# Reading a nanobody interface with UPF0235 protein GKC10_00965

The target is UPF0235 protein GKC10_00965 from Methanomicrobia, possibly just one domain of it: MKQDIRDAVEDHPDGVTIRFEVVPGSARLLLPSGFNPWRRSMEAKLTERAEHGRANRQLVEETARVLGISASQVEVMSGHKSSRKVLLARGLDVDRAVRMLYAGQGP

The starting binder is a 113-residue nanobody: QVQLQESGGGLVQPGGSLRLSCAASGTTLGNNYVGWYRQAPGKERELVASISRRGFPIYAESVEGRFTISRDNVKNTLYLQMNSLKPEDTAMYYCRDWTKKSWGQGTQVTVSS

Predicted structure:
């Protein structure tokens, strides 16, 4: 479980990057909702639809909440219009990010 | 003393290709978070591509599918393969080593008909 999460997280000089596979328009907001071993990505279910900006904002805000950091520390670096996204989370290291994401994982 | 030296820029027609190189000394690129920025006249410097220590790339949305970042750890050299070039790709391209907080001097890419 923690091993899977670590595989989606990369060290970055400003913090970490996290690979996501998102499912927009879900009945529930779940982050993380699982791990995609094929793409080595964390899964997230978002309630907002895949219209530009809405799902991304929700992803940023929920990622910040799970990591215990401000939303201003999180941005989409890649995949703004794709279900496969990479986020930059500033101000933490890989070990802390993995620990926080693991603690946020739903059943 | 970290030194990053870019090369491979030039003048190319739309649709053409270029391969940029960044040769490094005083650092081991394979251990670092490295990448490419570009700056067009009158604009802010923007991320083009980066590659993590483990080799996972990130691309700016404007270049995804057209550009490929890679590195050769034996030659200690970072590359940017640029295909399907467009006039809006015209810029000075800089090698960046985030881990060492170092920049190269830049290499000019000009795409014009």
């Amino acid at each position: 479980m923690k091993q899977d999460i670590r595989d989606a997280v990369e060290d970055h000089p400003d913090g970490v990057t996290i690979r996501f596979e998102v499912v927009p328009g879900s009945a529930r907001l779940l982050l993380p909702s699982g791990f995609n071993p094929w793409r080595r990505s964390m899964e997230a279910k978002l309630t907002e639809r895949a219209e530009h900006g809405r799902a991304n904002r929700q992803l940023v805000e929920e990622t910040a909440r799970v990591l215990g950091i401000s939303a201003s520390q999180v941005e989409v670096m890649s995949g703004h219009k794709s279900s496969r996204k990479v986020l930059l989370a500033r101000g933490l290291d890989v070990d802390r990010a993995v620990r926080m994401l693991y603690a946020g994982q739903g059943p | 003393q970290v030194q990053l030296q870019e090369s491979g820029g030039g003048l190319v027609q739309p649709g053409g290709s270029l391969r940029l190189s960044c040769a490094a000394s005083g650092t081991t690129l394979g251990n670092n978070y490295v990448g490419w920025y570009r700056q067009a006249p009158g604009k802010e410097r923007e991320l083009v591509a980066s590659i993590s220590r483990r080799g996972f790339p990130i691309y700016a949305e404007s270049v995804e599918g057209r550009f490929t970042i890679s590195r050769d750890n034996v030659k200690n050299t970072l590359y940017l393969q640029m295909n399907s070039l467009k006039p809006e790709d015209t810029a000075m391209y800089y090698c960046r080593d985030w881990t060492k907080k170092s920049w190269g001097q830049g290499t000019q890419v000009t795409v014009s008909s």

The site spans helix residues R6 and D7, strand residues including E10, D11, T17, R19, R40, M77, S78, R84 and V86, and loop residues including H12, P13 and S82. Numbering is sequential along each chain and follows no antibody scheme. Every structure and binding outcome here is a computational estimate, and none has been measured.

Each step makes substitutions in the best design so far. At first that is the starting nanobody, which has no reliably modelled position on the target.

## Step 1: S52G and F56L

Q: What happens when two CDR2 side chains shrink, with S52G and F56L?

A: The pair is predicted to be tolerated, with no real gain. In the variant, the backbone of G52 hydrogen-bonds to target E10, and L56 rests against target R40. The starting design offers no dependable contacts for comparison, and it remains the best design so far.

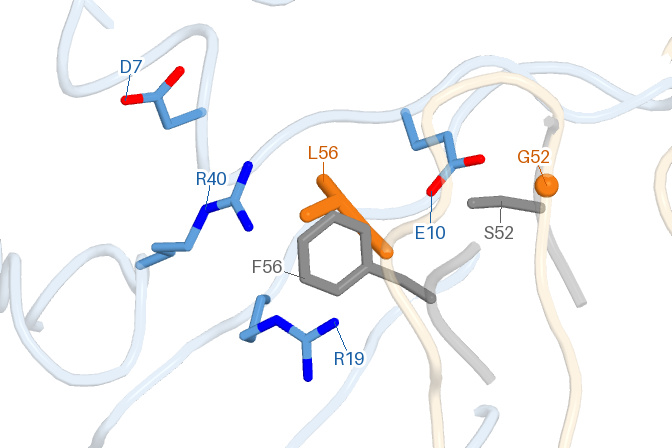
S52G and F56L near target D7, E10, R19 and R40, with old side chains in gray, new ones in orange and target residues in blue. Each close-up shows one of several predicted models, with close polar atoms joined by dashes; the description keeps to bonds found in a majority of the models.

## Step 2: T99D

Q: How does CDR3 respond to a negative charge, introduced by T99D?

A: The substitution is predicted to stabilize the complex greatly. Where the placement was previously uncertain, D99 now lies against target P13. Proline offers no charged partner, so this contact hardly explains so large a gain. T99D is carried forward.

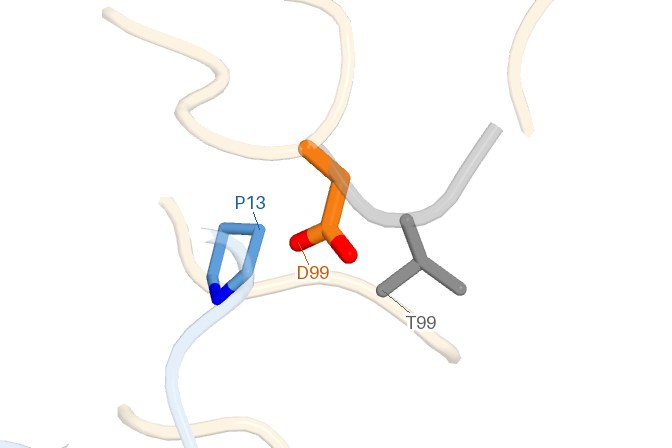
T99D beside target P13.

## Step 3: T28N and I58T

Q: What comes of combining T28N in CDR1 with I58T in CDR2?

A: Together they are predicted to be highly advantageous. Neither threonine nor asparagine at 28 makes lasting contact with the target. I58 packed against target V86, whereas the smaller, polar T58 only grazes V86 and R19. Binder framework residue L47 also gains contact with target S78.

A smaller residue at 58 may let the surfaces settle together, but the credit cannot be divided between the substitutions. Both are kept.

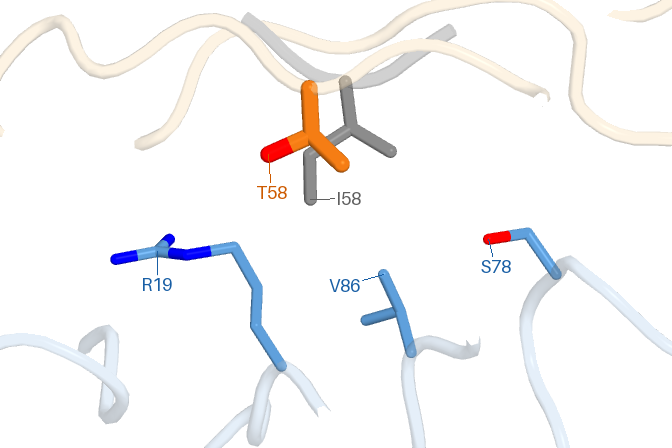
I58T with target R19, S78 and V86.

## Step 4: D99G

Q: What if D99G removes the side chain at this CDR3 position?

A: A large destabilization is predicted. D99 packed against target P13, but with glycine the binder has no trustworthy placement. Losing that packing and making the loop more flexible could both contribute. D99 stays.

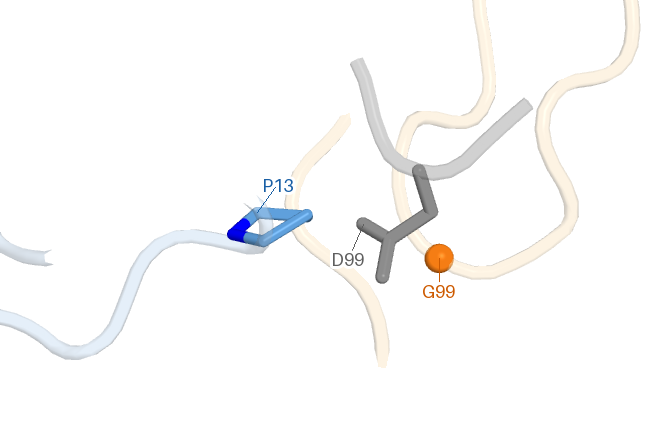
D99G next to target P13.

## Step 5: T58A

Q: How does the design fare when T58A trims this CDR2 residue further?

A: This is predicted to be very damaging. T58 brushed target R19 and V86, while A58 brushes S78 and V86. Binder L47 loses target S78, and binder R53 no longer packs against target D11 and P13, although binder E61 picks up target K81.

These scattered changes suggest that the binder shifts, so smallness alone does not seem to be what position 58 needs. T58 is retained.

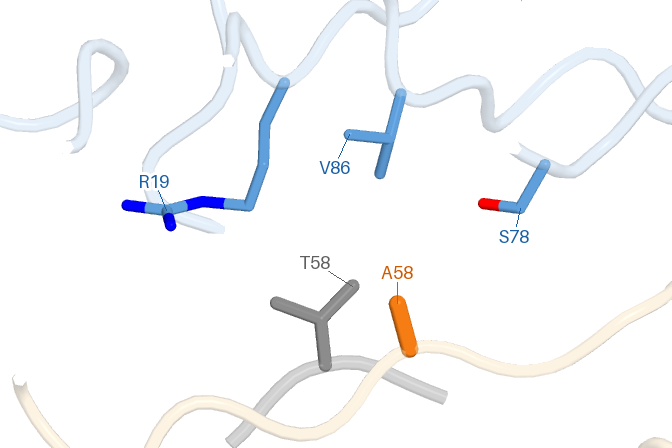
T58A among target R19, S78 and V86.

## Step 6: Y33Q

Q: What follows when Y33Q exchanges an aromatic CDR1 residue for a flexible amide?

A: The complex is predicted to be strongly destabilized. Y33 packed against target D11, H12 and T17 and hydrogen-bonded to T17. With Q33, the binding arrangement becomes uncertain. Glutamine can form hydrogen bonds, but probably cannot replace the broad, rigid ring. Y33 stays.

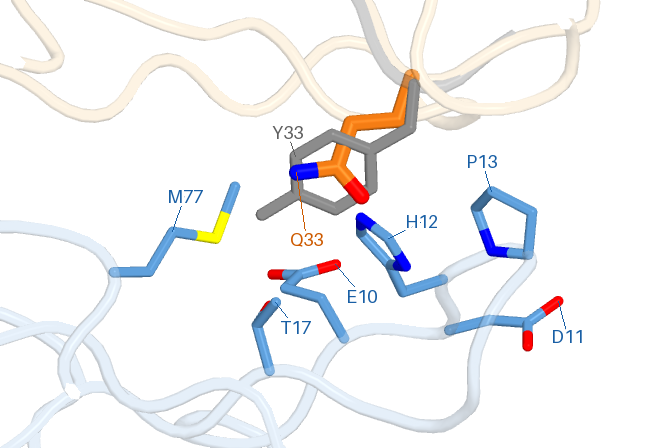
Y33Q laid onto the earlier design's pose, with target E10, D11, H12, P13, T17 and M77.

## Step 7: R53H

Q: What does R53H do in CDR2?

A: It is predicted to do severe damage. R53 formed a salt bridge with target D11 and packed against D11 and P13, while the H53 variant cannot be placed with confidence. Histidine is shorter and mostly uncharged at neutral pH, so it likely lacks both the reach and the charge for D11. R53 is kept.

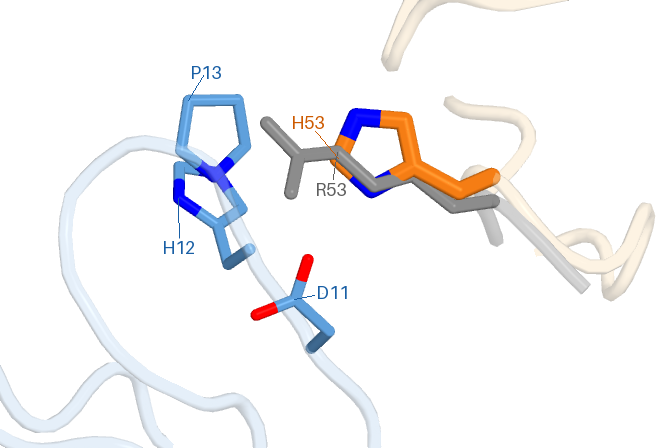
R53H near target D11, H12 and P13.

## Step 8: F56I

Q: What is the effect of F56I, which swaps a CDR2 ring for a branched aliphatic side chain?

A: The swap is predicted to stabilize the complex. F56 lay against target R19 and R40, whereas I56 lies against E10 and R40. Binder T58 now packs against R19 and hydrogen-bonds to it.

The more compact isoleucine may suit the hydrocarbon portions of these charged side chains while leaving R19 available to T58. F56I joins the best design so far.

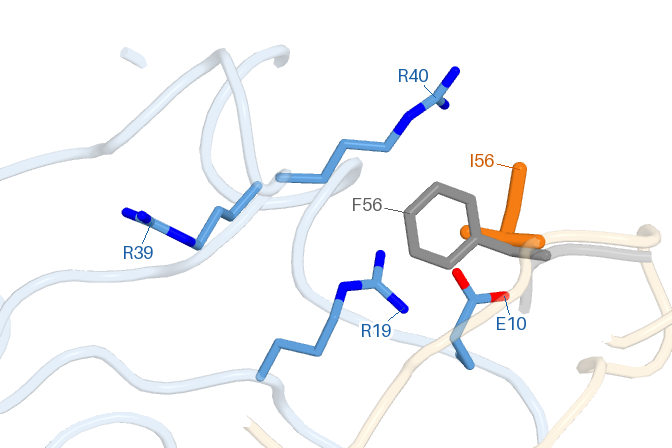
F56I with target E10, R19, R39 and R40.

## Step 9: W98V

Q: Does a similar exchange in CDR3, W98V, make a difference?

A: It is predicted to destabilize the complex severely. W98 covered target H12, P13 and M77, but V98 reaches only H12 and P13. Binder Y33 loses its packing and hydrogen bond with target T17, and binder L47 loses target M77. Binder E61 gains contact with target S82.

The large ring appears to span this patch and help hold other binder residues in place. W98 remains.

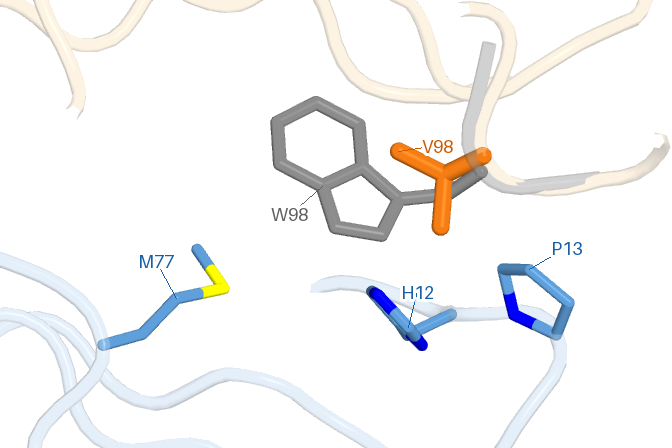
W98V against target H12, P13 and M77.

## Step 10: S52T

Q: What happens when S52T adds a methyl group in CDR2?

A: The addition is predicted to be tolerated, changing little. Both serine and threonine pack against target E10 and hydrogen-bond to it, consistent with their shared hydroxyl. The hydrogen bond from binder T58 to target R19 disappears without evident cost. With no gain, the design keeps S52.

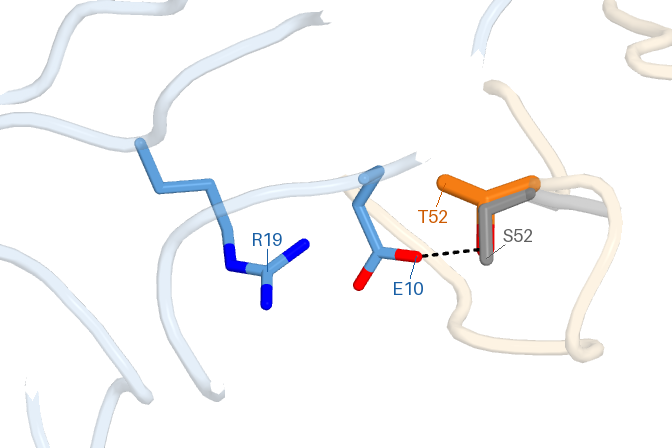
S52T beside target E10 and R19.

## Step 11: R54N

Q: How does R54N, a shorter and neutral replacement in CDR2, turn out?

A: The prediction is a strongly destabilized complex. R54 formed salt bridges with target D7 and E10, hydrogen-bonded to the D7 backbone and packed against E10. N54 holds no lasting contact, though binder Y33 gains packing against target P13.

R54 does sit near the positive charges of target R19 and R40, but its attraction to the acidic residues apparently outweighs that repulsion. It is retained.

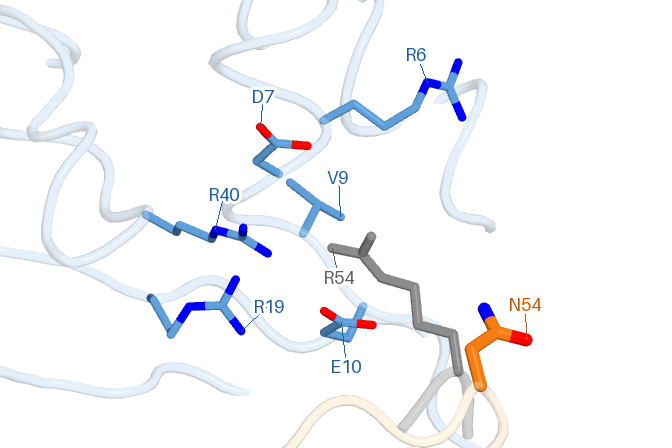
R54N with target R6, D7, V9, E10, R19 and R40.

## Step 12: Y33K and T58D

Q: What if Y33K in CDR1 and T58D in CDR2 introduce opposite charges?

A: The combination is predicted to be highly damaging. Previously, Y33 packed against target H12 and T17 with a hydrogen bond to T17, and T58 packed against and hydrogen-bonded to target R19. The variant has no dependable binding arrangement.

Losing the tyrosine ring could be enough, as step 6 suggests, so the effect of T58D alone is unknown. Neither substitution is kept.

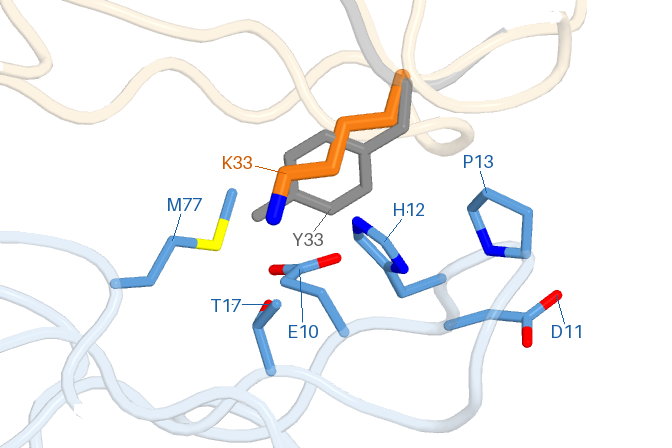
Y33K laid onto the earlier design's pose, near target E10, D11, H12, P13, T17 and M77.

## Step 13: D99N

Q: What results from D99N, which keeps the shape of this CDR3 residue but removes its charge?

A: It is predicted to be damaging, though less so than glycine. N99 packs against target P13 just as D99 did, but binder R53 loses its packing against target D11 and P13.

Since aspartate also fares better than threonine and glycine, its charge may help organize the binder's loops. The contacts do not establish how. D99 stays.

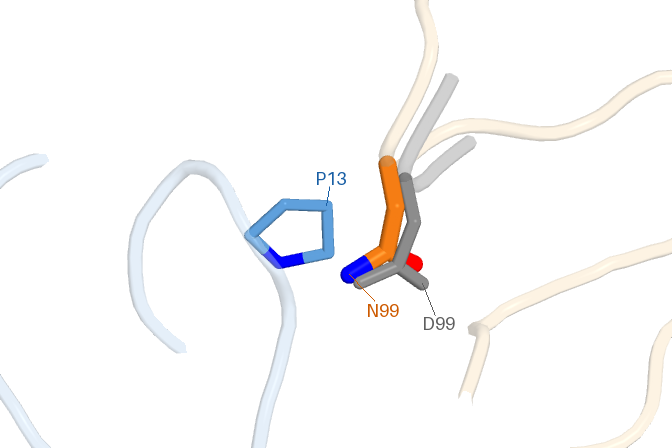
D99N at target P13.

## Step 14: S52R and I56M

Q: How do two longer CDR2 side chains, from S52R and I56M, affect the design?

A: They are predicted to destabilize the complex greatly. S52 hydrogen-bonded to and packed against target E10, and I56 touched E10 and R40. After the change, no reliable placement emerges.

Arginine might crowd a position where only small residues have been tolerated, and it could be repelled by target R19 and R40. Methionine may also contribute, since the substitutions are not separated. Both are discarded.

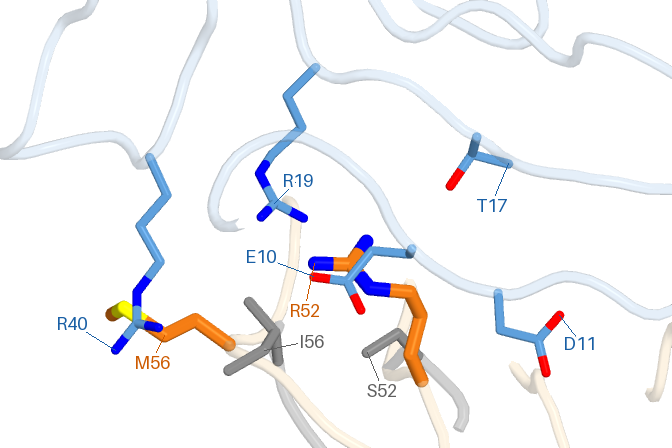
S52R and I56M laid onto the earlier design's pose, with target E10, D11, T17, R19 and R40.

## Step 15: W98Y

Q: What does a different aromatic residue, W98Y, do in CDR3?

A: Damage is predicted, though it is milder than with valine. Y98 keeps tryptophan's contacts with target H12, P13 and M77, while binder T58 loses its hydrogen bond to target R19.

That bond also vanished in step 10 at little cost, so it is an incomplete explanation. Tyrosine's smaller ring may simply cover the patch less fully. W98 is kept.

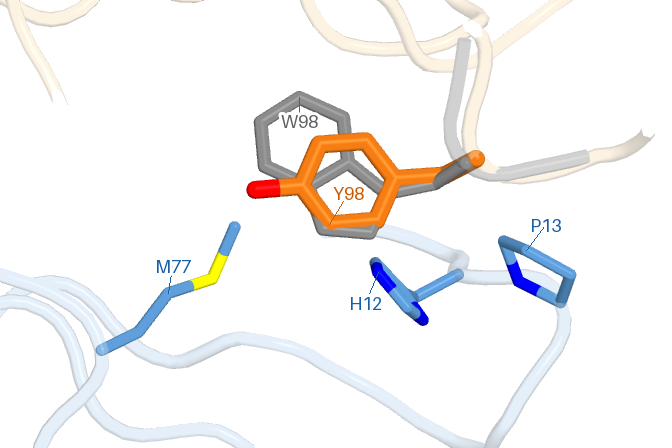
W98Y alongside target H12, P13 and M77.

## Step 16: T58Y

Q: What happens when T58Y places a hydroxyl on a large ring in CDR2?

A: This is predicted to be severely damaging. T58 packed against and hydrogen-bonded to target R19, whereas the Y58 variant has no convincing position on the target. The ring is probably too bulky here and carries its hydroxyl too far out. T58 remains.

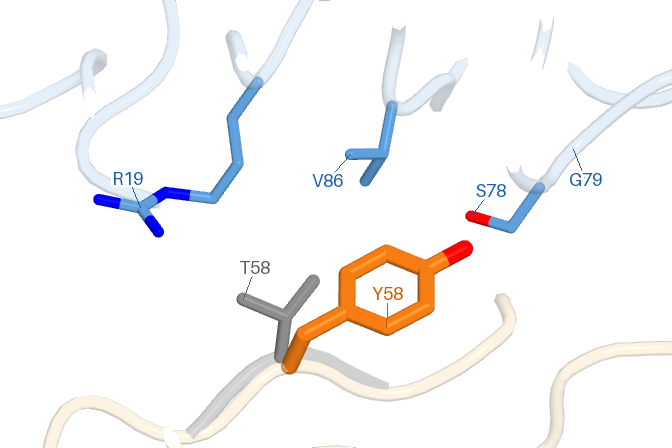
T58Y laid onto the earlier design's pose, near target R19, S78, G79 and V86.

## The resulting design

The best design overall comes from step 8 and carries T28N, F56I, I58T and T99D: QVQLQESGGGLVQPGGSLRLSCAASGTNLGNNYVGWYRQAPGKERELVASISRRGIPTYAESVEGRFTISRDNVKNTLYLQMNSLKPEDTAMYYCRDWDKKSWGQGTQVTVSS

Its interface is confidently modelled, and the complex is predicted to be far more stable than the starting one.

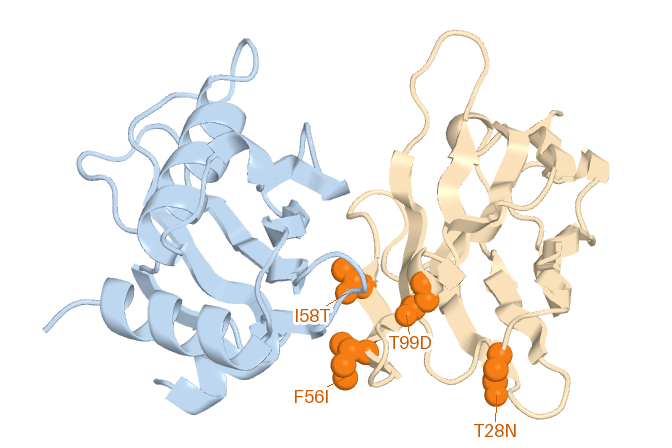
The whole final complex, with the target in pale blue, the binder in pale orange and side chains that differ from the start as orange spheres.

## What this target wants from a binder

The predictions favor long, positive side chains facing the target's acidic residues, with binder R53 meeting D11 and binder R54 meeting D7 and E10. They also favor large aromatics around target H12. Binder Y33 reaches and hydrogen-bonds to T17, while binder W98 extends across P13 and M77. Beside P13, aspartate is preferred at binder position 99, for reasons that remain unclear.

Near target E10, R19 and R40, compact binder residues are favored: serine or threonine at 52, isoleucine at 56 and threonine at 58. The framework contributes as well, with L47 against target M77 and S78, E61 hydrogen-bonded to target S82, and E61 and E64 forming salt bridges with target R84. These framework positions are not varied, so their preferences are untested.

The predictions argue against shortening or neutralizing R53 and R54, replacing the ring at 33, shrinking W98, removing the charge at 99, or making position 58 as small as alanine or as large as tyrosine.